User: The target is a nuclear transport factor 2 family protein from Streptomyces.

Target sequence: MTTDHEDKTAIADVLTRYSTAIDRRDWSLYRTCFTDDIQADFPTGAWKNLEDLASFMEEWHANLGLTVHHVNNIVITVDGDTATSRCYGNANIQTSREHPERVLNLHGFYDDTLVRTPDGWKISQRTAKVVSAVLEKSSELSLVSRP

Starting minibinder: MKKKKKKLKRLKVFYDENVPIKKLSIKEKRELLDFVIDALEDGDDDVDYEKLIKIFKELAKPYFQ

Co-folded model of the target and the binder:
């Protein structure tokens, strides 16, 4: 038996691990965040299983430059072996390795359903919605790391 | 410069045939995004800026994942 606090801490870890996995291009770690039958609805598309989602995410990120994802404002409701959450996401993405000065700054949110499994809490449903996407304008006064 | 204008002509032909952006491959979307940014920065007289801005907005949205 886990406490409500312990469950919320574990769920928040799953939500932040998602971002860490993407930025590290660690697709094995990425897969630990989800059930095999994850139902995902993202601005890029919809997926009905983990392998299709993870394979697409790997392909999508293969030739991007550096990415930085943050997850904030996490609200979690636990009900036994299920949970729901809402959190905000922010991402800075170098859209081209050849043009690292092209940085897209995005804000949005995730609505999640999670389930307790023998391997811990996992996301079983995720909807991602974009609020804004702004191309940063670089200049000689900009510092942009190379990927 | 000549290489950029040649690419913009290909883009105009490609886009004028109403190919939905969502049907483009990931590589094609990346190339189109770079071309649109180049075109908006260069100020080419042949360029329909309103159309390019629409394309940019559609291309940028999927980066939130």
């Amino acid at each position: 038996m886990t406490t409500d606090h312990e469950d919320k801490t574990a769920i928040a870890d799953v939500l932040t691990r998602y971002s860490t996995a993407i930025d590290r291009r660690d697709w094995s770690l990425y897969r630990t965040c989800f059930t095999d039958d994850i139902q995902a609805d993202f601005p890029t598309g919809a997926w009905k299983n983990l392998e299709d989602l993870a394979s697409f995410m790997e392909e999508w990120h293969a030739n991007l430059g550096l990415t930085v994802h943050h997850v904030n404002n996490i609200v979690i409701t636990v009900d036994g072996d299920t949970a729901t959450s809402r959190c905000y996401g922010n991402a800075n993405i170098q859209t081209s390795r050849e043009h690292p000065e092209r940085v897209l700054n995005l804000h949005g949110f995730y609505d999640d359903t999670l389930v307790r499994t023998p391997d811990g809490w996992k996301i079983s449903q995720r909807t991602a919605k974009v609020v804004s996407a702004v191309l940063e304008k670089s200049s000689e006064l900009s510092l942009v790391s190379r990927p | 410069m000549k290489k950029k204008k040649k690419k913009l002509k290909r883009l105009k032909v490609f886009y004028d045939e109403n190919v939905p952006i969502k049907k483009l491959s990931i590589k094609e979307k990346r190339e189109l995004l770079d071309f649109v940014i180049d075109a908006l920065e260069d100020g080419d007289d042949d360029v329909d800026y309103e159309k390019l801005i629409k394309i940019f907005k559609e291309l940028a949205k999927p980066y939130f994942q």

Expert: All structures and binding outcomes here are computational predictions, and none comes from an assay.

User: Categorise the binder mutations E41I with K61Y: affinity-enhancing, affinity-reducing or affinity-neutral.

Expert: Strongly affinity-reducing, by prediction, so the start remains the running best. Y61 keeps target V130 and adds A133, while I41 only grazes target R102 and L135. Binder D34 loses its salt bridge to target R102, which may contribute, but the contacts don't fully explain the drop.

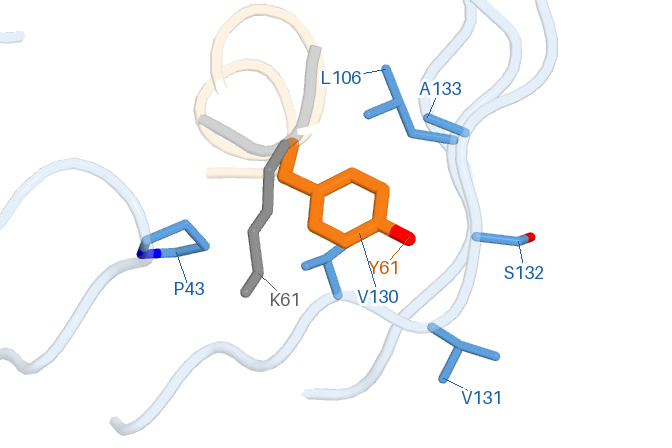
K61Y near target V130 and A133, with the old side chain gray, the new one orange and target residues blue. Each close-up shows one of several predicted models, with close polar atoms joined by dashes; the discussion ignores those that don't recur across predictions.

User: Explain whether R30Q, D34Q and Q65T gain or lose affinity compared with the running best.

Expert: They gain predicted affinity, and this design becomes the running best. Q30 keeps the hydrogen bond to target W60's backbone. Q34 trades a salt bridge with target R102 for hydrogen bonds to both T95 and R102. T65 gives up target T44 and W60 but hydrogen-bonds to H61, and its backbone still holds Y18 and Y110. The new polar links may help, though no mutation can be credited alone.

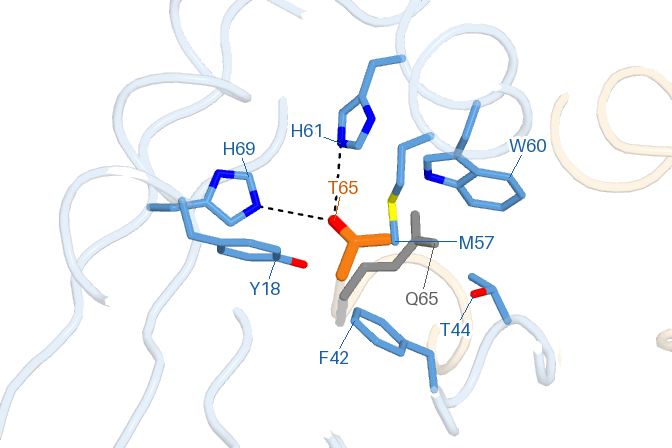
Q65T among target Y18, T44, M57, W60 and H61.

User: What's the binding verdict on Q30N, Q34N and Y63I?

Expert: Unfavorable: much weaker predicted binding. The shorter N30 loses target W60 and bonds to T95's backbone instead, while N34 engages target T95 and R102 closely. I63 exchanges target T95 for I93, and binder E41 loses a salt bridge to target R102. The added hydrogen bonds apparently cannot make up for these losses.

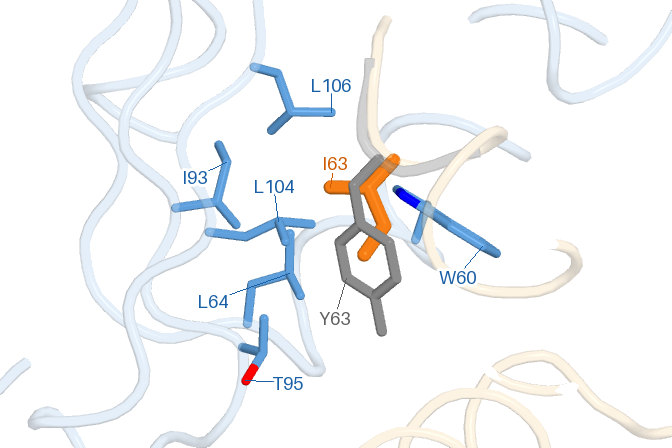
Y63I beside target W60, I93, T95 and L104.

User: Is the binder improved by Q30V and A60F?

Expert: It appears not; predicted binding worsens sharply, and no reliable bound arrangement emerges. Valine cannot make Q30's side-chain hydrogen bond to target W60, and phenylalanine may crowd target L104, where alanine fits. Both explanations are inferences.

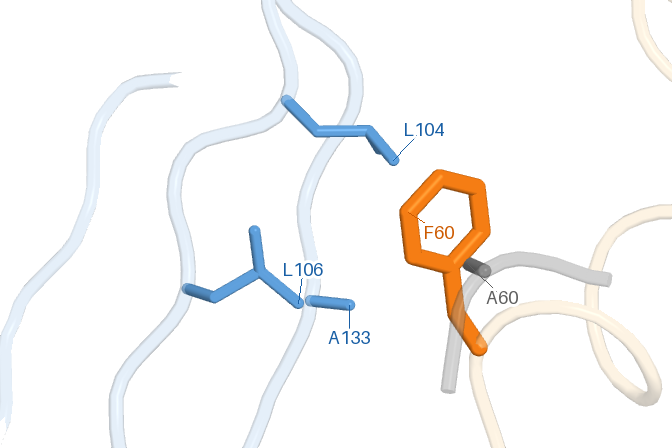
A60F laid onto the earlier design's pose, near target L104, L106 and A133.

User: Suppose someone swaps in Q34M and Y63W. Would that be an upgrade for binding?

Expert: No, a large predicted downgrade. M34 touches target T95 but loses the hydrogen bonds to it and R102. W63 gains target L64 and I93 and loses L106. The binder shifts, pulling its L33 off target T95 and its F56 off target L135, perhaps to accommodate the larger ring.

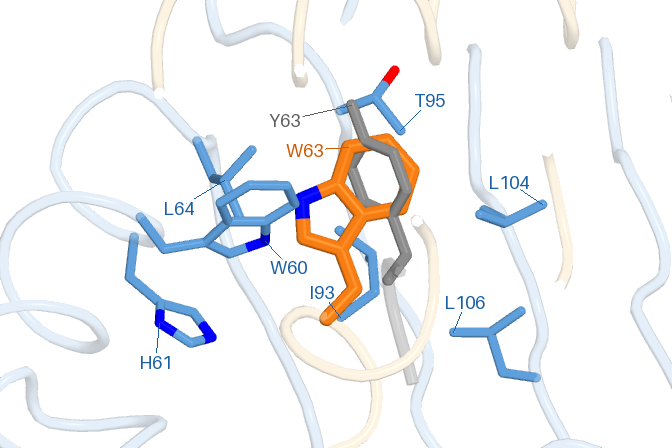
Y63W among target W60, L64, I93, T95 and L104.

User: How would you categorise E41P with T65V?

Expert: Affinity-reducing, in the prediction. P41 loses the salt bridge to target R102 and may strain the binder's second helix. V65 keeps its backbone bonds and touches target F42 and M57, but it lacks the hydroxyl that bonds to target H61. Either lost polar link could matter.

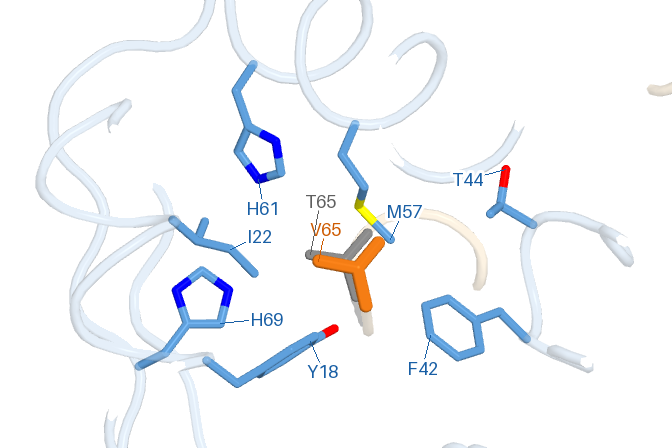
T65V near target Y18, F42, M57 and H61.

User: Does a design with I37M, A60Q and F64L gain or lose affinity?

Expert: It loses a great deal of predicted affinity. M37 keeps target R102 and L135, and Q60 adds A133. The striking change is at binder position 64. Phenylalanine fills a pocket lined by target G89, L106, G108, Y110 and A128 to V130, whereas leucine touches only V130. Vacating that pocket is the likeliest cause.

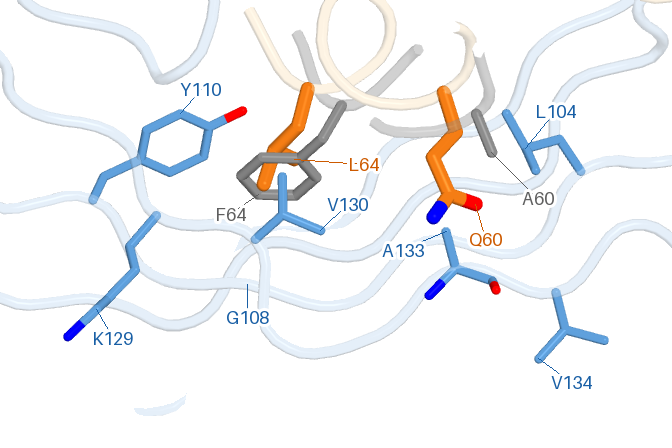
F64L and A60Q with target L104, G108, Y110, V130 and A133.

User: What's the verdict on K3E and P62L?

Expert: Favorable: stronger predicted binding, so both are carried into the running best. Binder position 3 has no lasting target contact either way. L62 rests against target T44 and W60, as proline does, and binder Y63 picks up target L64. Leucine may suit the third helix better, or E3 may temper the lysine-rich first helix, but the contacts don't settle it.

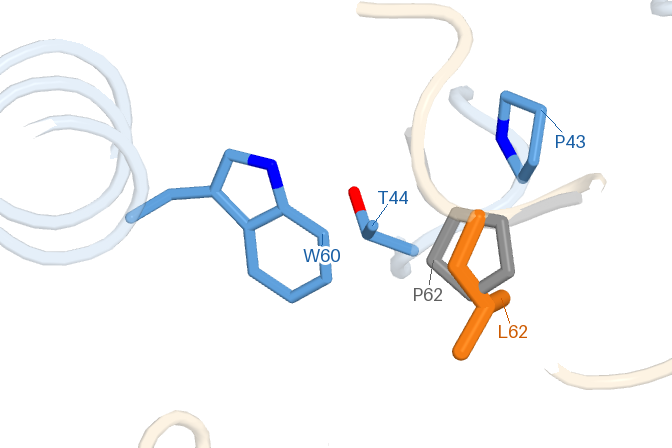
P62L beside target P43, T44 and W60.

User: Do L33A and Y63K improve the binder?

Expert: It appears not; predicted binding is far worse, and the binder cannot be placed with any certainty. Alanine trims the side chain that meets target T95. Lysine brings a charge where tyrosine lies among target W60, L64, L104 and L106, probably a poor match for such a hydrophobic patch.

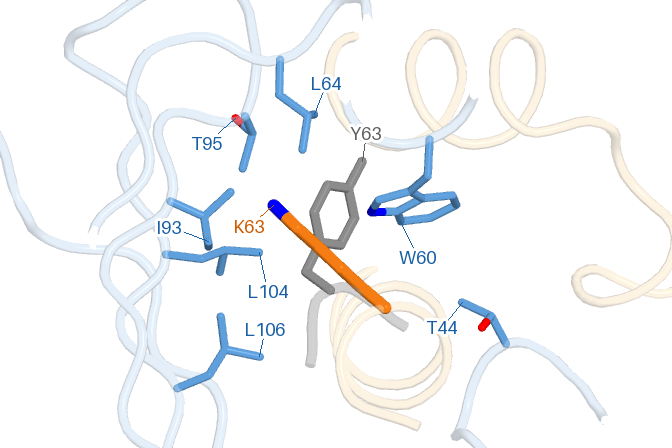
Y63K laid onto the earlier design's pose, among target W60, L64, L104 and L106.

User: Suppose E41K, A60L and F64W go in. Is that an upgrade?

Expert: No, a predicted downgrade. K41 replaces the salt bridge to target R102 with a nearby like charge, which plausibly repels. L60 adds target A133, while binder F56 loses target L104. W64 still fills the pocket and hydrogen-bonds to target K129's backbone, so the ring may not be to blame.

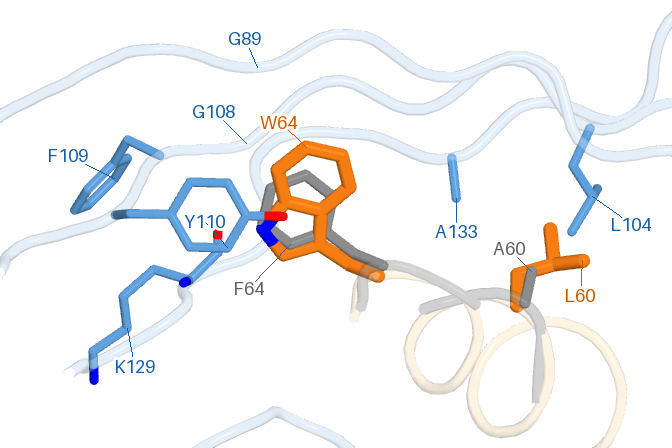
F64W and A60L near target G89, L104, Y110, K129 and A133.

User: Categorise I26K, F56L and T65I.

Expert: Strongly affinity-reducing, as modelled, and the resulting complex is too uncertain to read contacts from. In the running best, binder I26 lies against target F56, E59 and W60, and the binder's own F56 covers target L104 and L135. Charging one and shrinking the other may undermine both patches. I65 also lacks the hydroxyl for target H61.

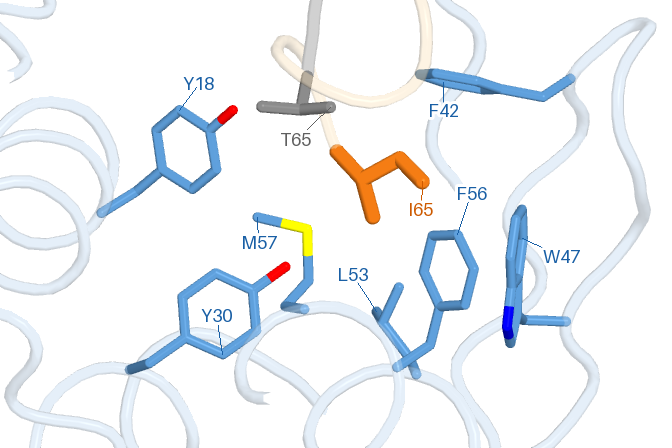
T65I with target Y18, F42, W47 and M57.

User: Is affinity gained or lost with Q30F and Y63D?

Expert: Much is lost, by prediction, and no dependable docking is found. Phenylalanine cannot supply Q30's hydrogen bond to target W60. Aspartate puts a short, charged group in place of the ring that covers target W60, L104 and L106, where burying it would probably be costly.

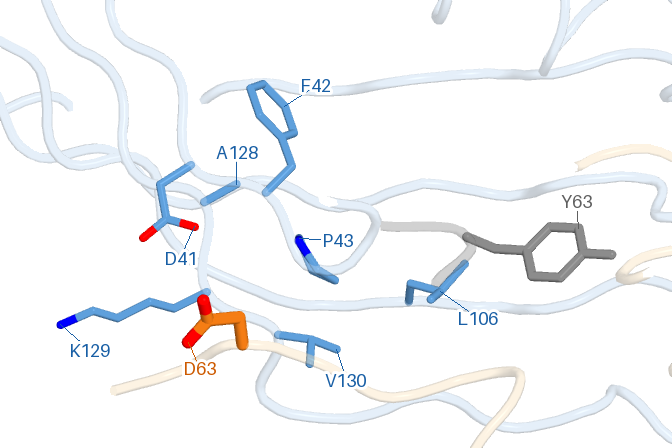
Y63D laid onto the earlier design's pose, with target F42, P43, L106 and V130.

User: What's the binding verdict on I26A, L62R and Y63M?

Expert: Unfavorable: weaker predicted binding. A26 no longer reaches target F56, R62 loses target W60, and M63 keeps the hydrophobic neighbors but loses target T95. Binder K29 now touches target W60, yet thinner nonpolar coverage around that tryptophan may account for the decline.

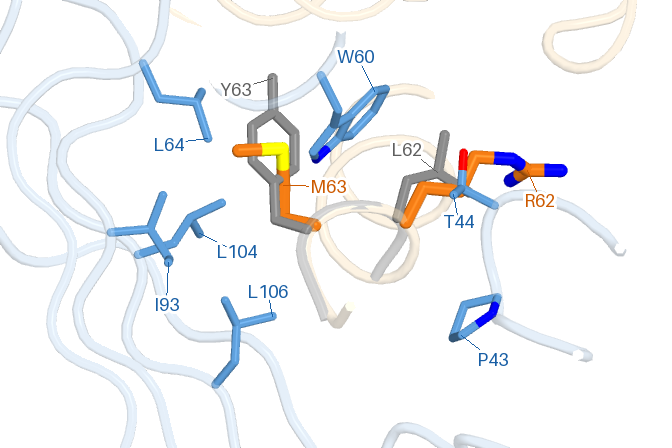
Y63M and L62R near target T44, W60, L64 and L104.

User: Is the binder improved by Q34S and F64Q?

Expert: It appears not; predicted binding worsens. S34 seems too short for the hydrogen bonds to target T95 and R102. Q64 bonds to target G89's backbone and touches V130 but gives up most of the ring's packing, and binder T65 loses its bonds to target H61 and Y110. The new polar bond seems a poor substitute.

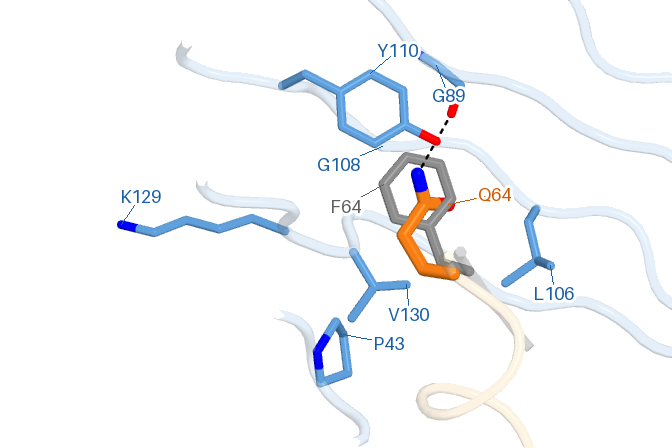
F64Q among target G89, L106, G108, Y110 and V130.

User: Would swapping in I37R, L62V and F64Y be an upgrade?

Expert: No, a large predicted downgrade. R37 hydrogen-bonds to target T95 but loses L135 and brings a positive charge close to R102. V62 keeps target T44 and W60. Y64 stays in the pocket, bonding to the backbone of target G89, G108 and F109. Repulsion from target R102 is a plausible cause, though the tyrosine's own effect is unknown.

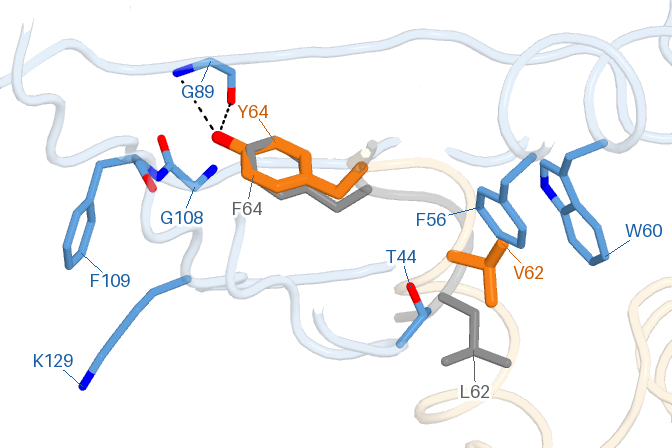
F64Y and L62V with target T44, W60, G89, G108 and F109.

User: How would you categorise D38N, A60D and L62I?

Expert: Affinity-reducing, by prediction. N38 turns the salt bridge with target R102 into a hydrogen bond. D60 sets a charge against nonpolar target L104 and A133, and binder F56 loses target L104. I62 keeps target T44 and W60 and adds P43. Either charge change could be responsible.

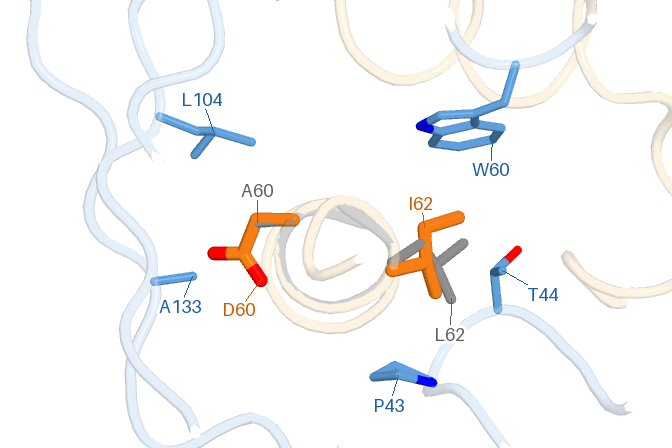
L62I and A60D near target P43, T44, W60, L104 and A133.

User: Which design is best overall?

Expert: The one carrying K3E, R30Q, D34Q, P62L and Q65T. It is predicted to bind far better than the start, with a confidently modelled interface.

Final sequence: MKEKKKKLKRLKVFYDENVPIKKLSIKEKQELLQFVIDALEDGDDDVDYEKLIKIFKELAKLYFT

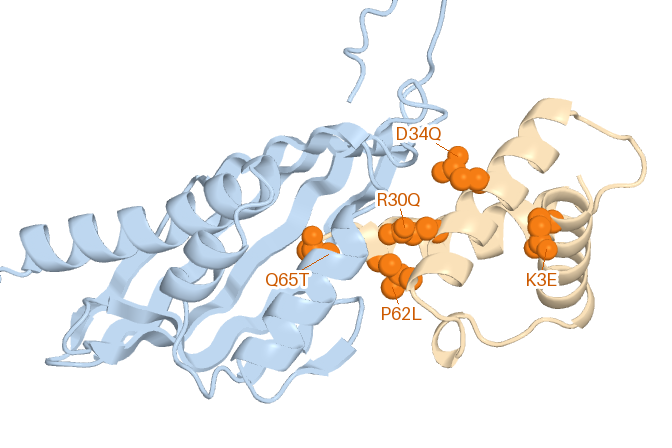
The final complex, with the target pale blue, the binder pale orange and side chains that differ from the start as orange spheres.

User: What does this target want from a binder?

Expert: Every design combines mutations, so these preferences are inferred. The predictions favor aromatic anchors near the binder's C-terminus: F64 in the pocket by target G108, Y110 and V130, and Y63 between target W60 and L104. Around them, binder I26, L33, I37, F56 and L62 supply nonpolar packing, and A60 stays small beside target L104.

For polar contacts, they favor binder Q30 bonding to target W60's backbone, Q34 bridging target T95 and R102, and acidic D38 and E41 facing target R102. Binder T65 offers its hydroxyl to target H61 and its backbone to target Y18 and Y110.

They disfavor positive charge at binder positions 37 and 41, charge in the hydrophobic patches at 26, 60 and 63, larger side chains at 60, and giving up the ring at 63 or 64.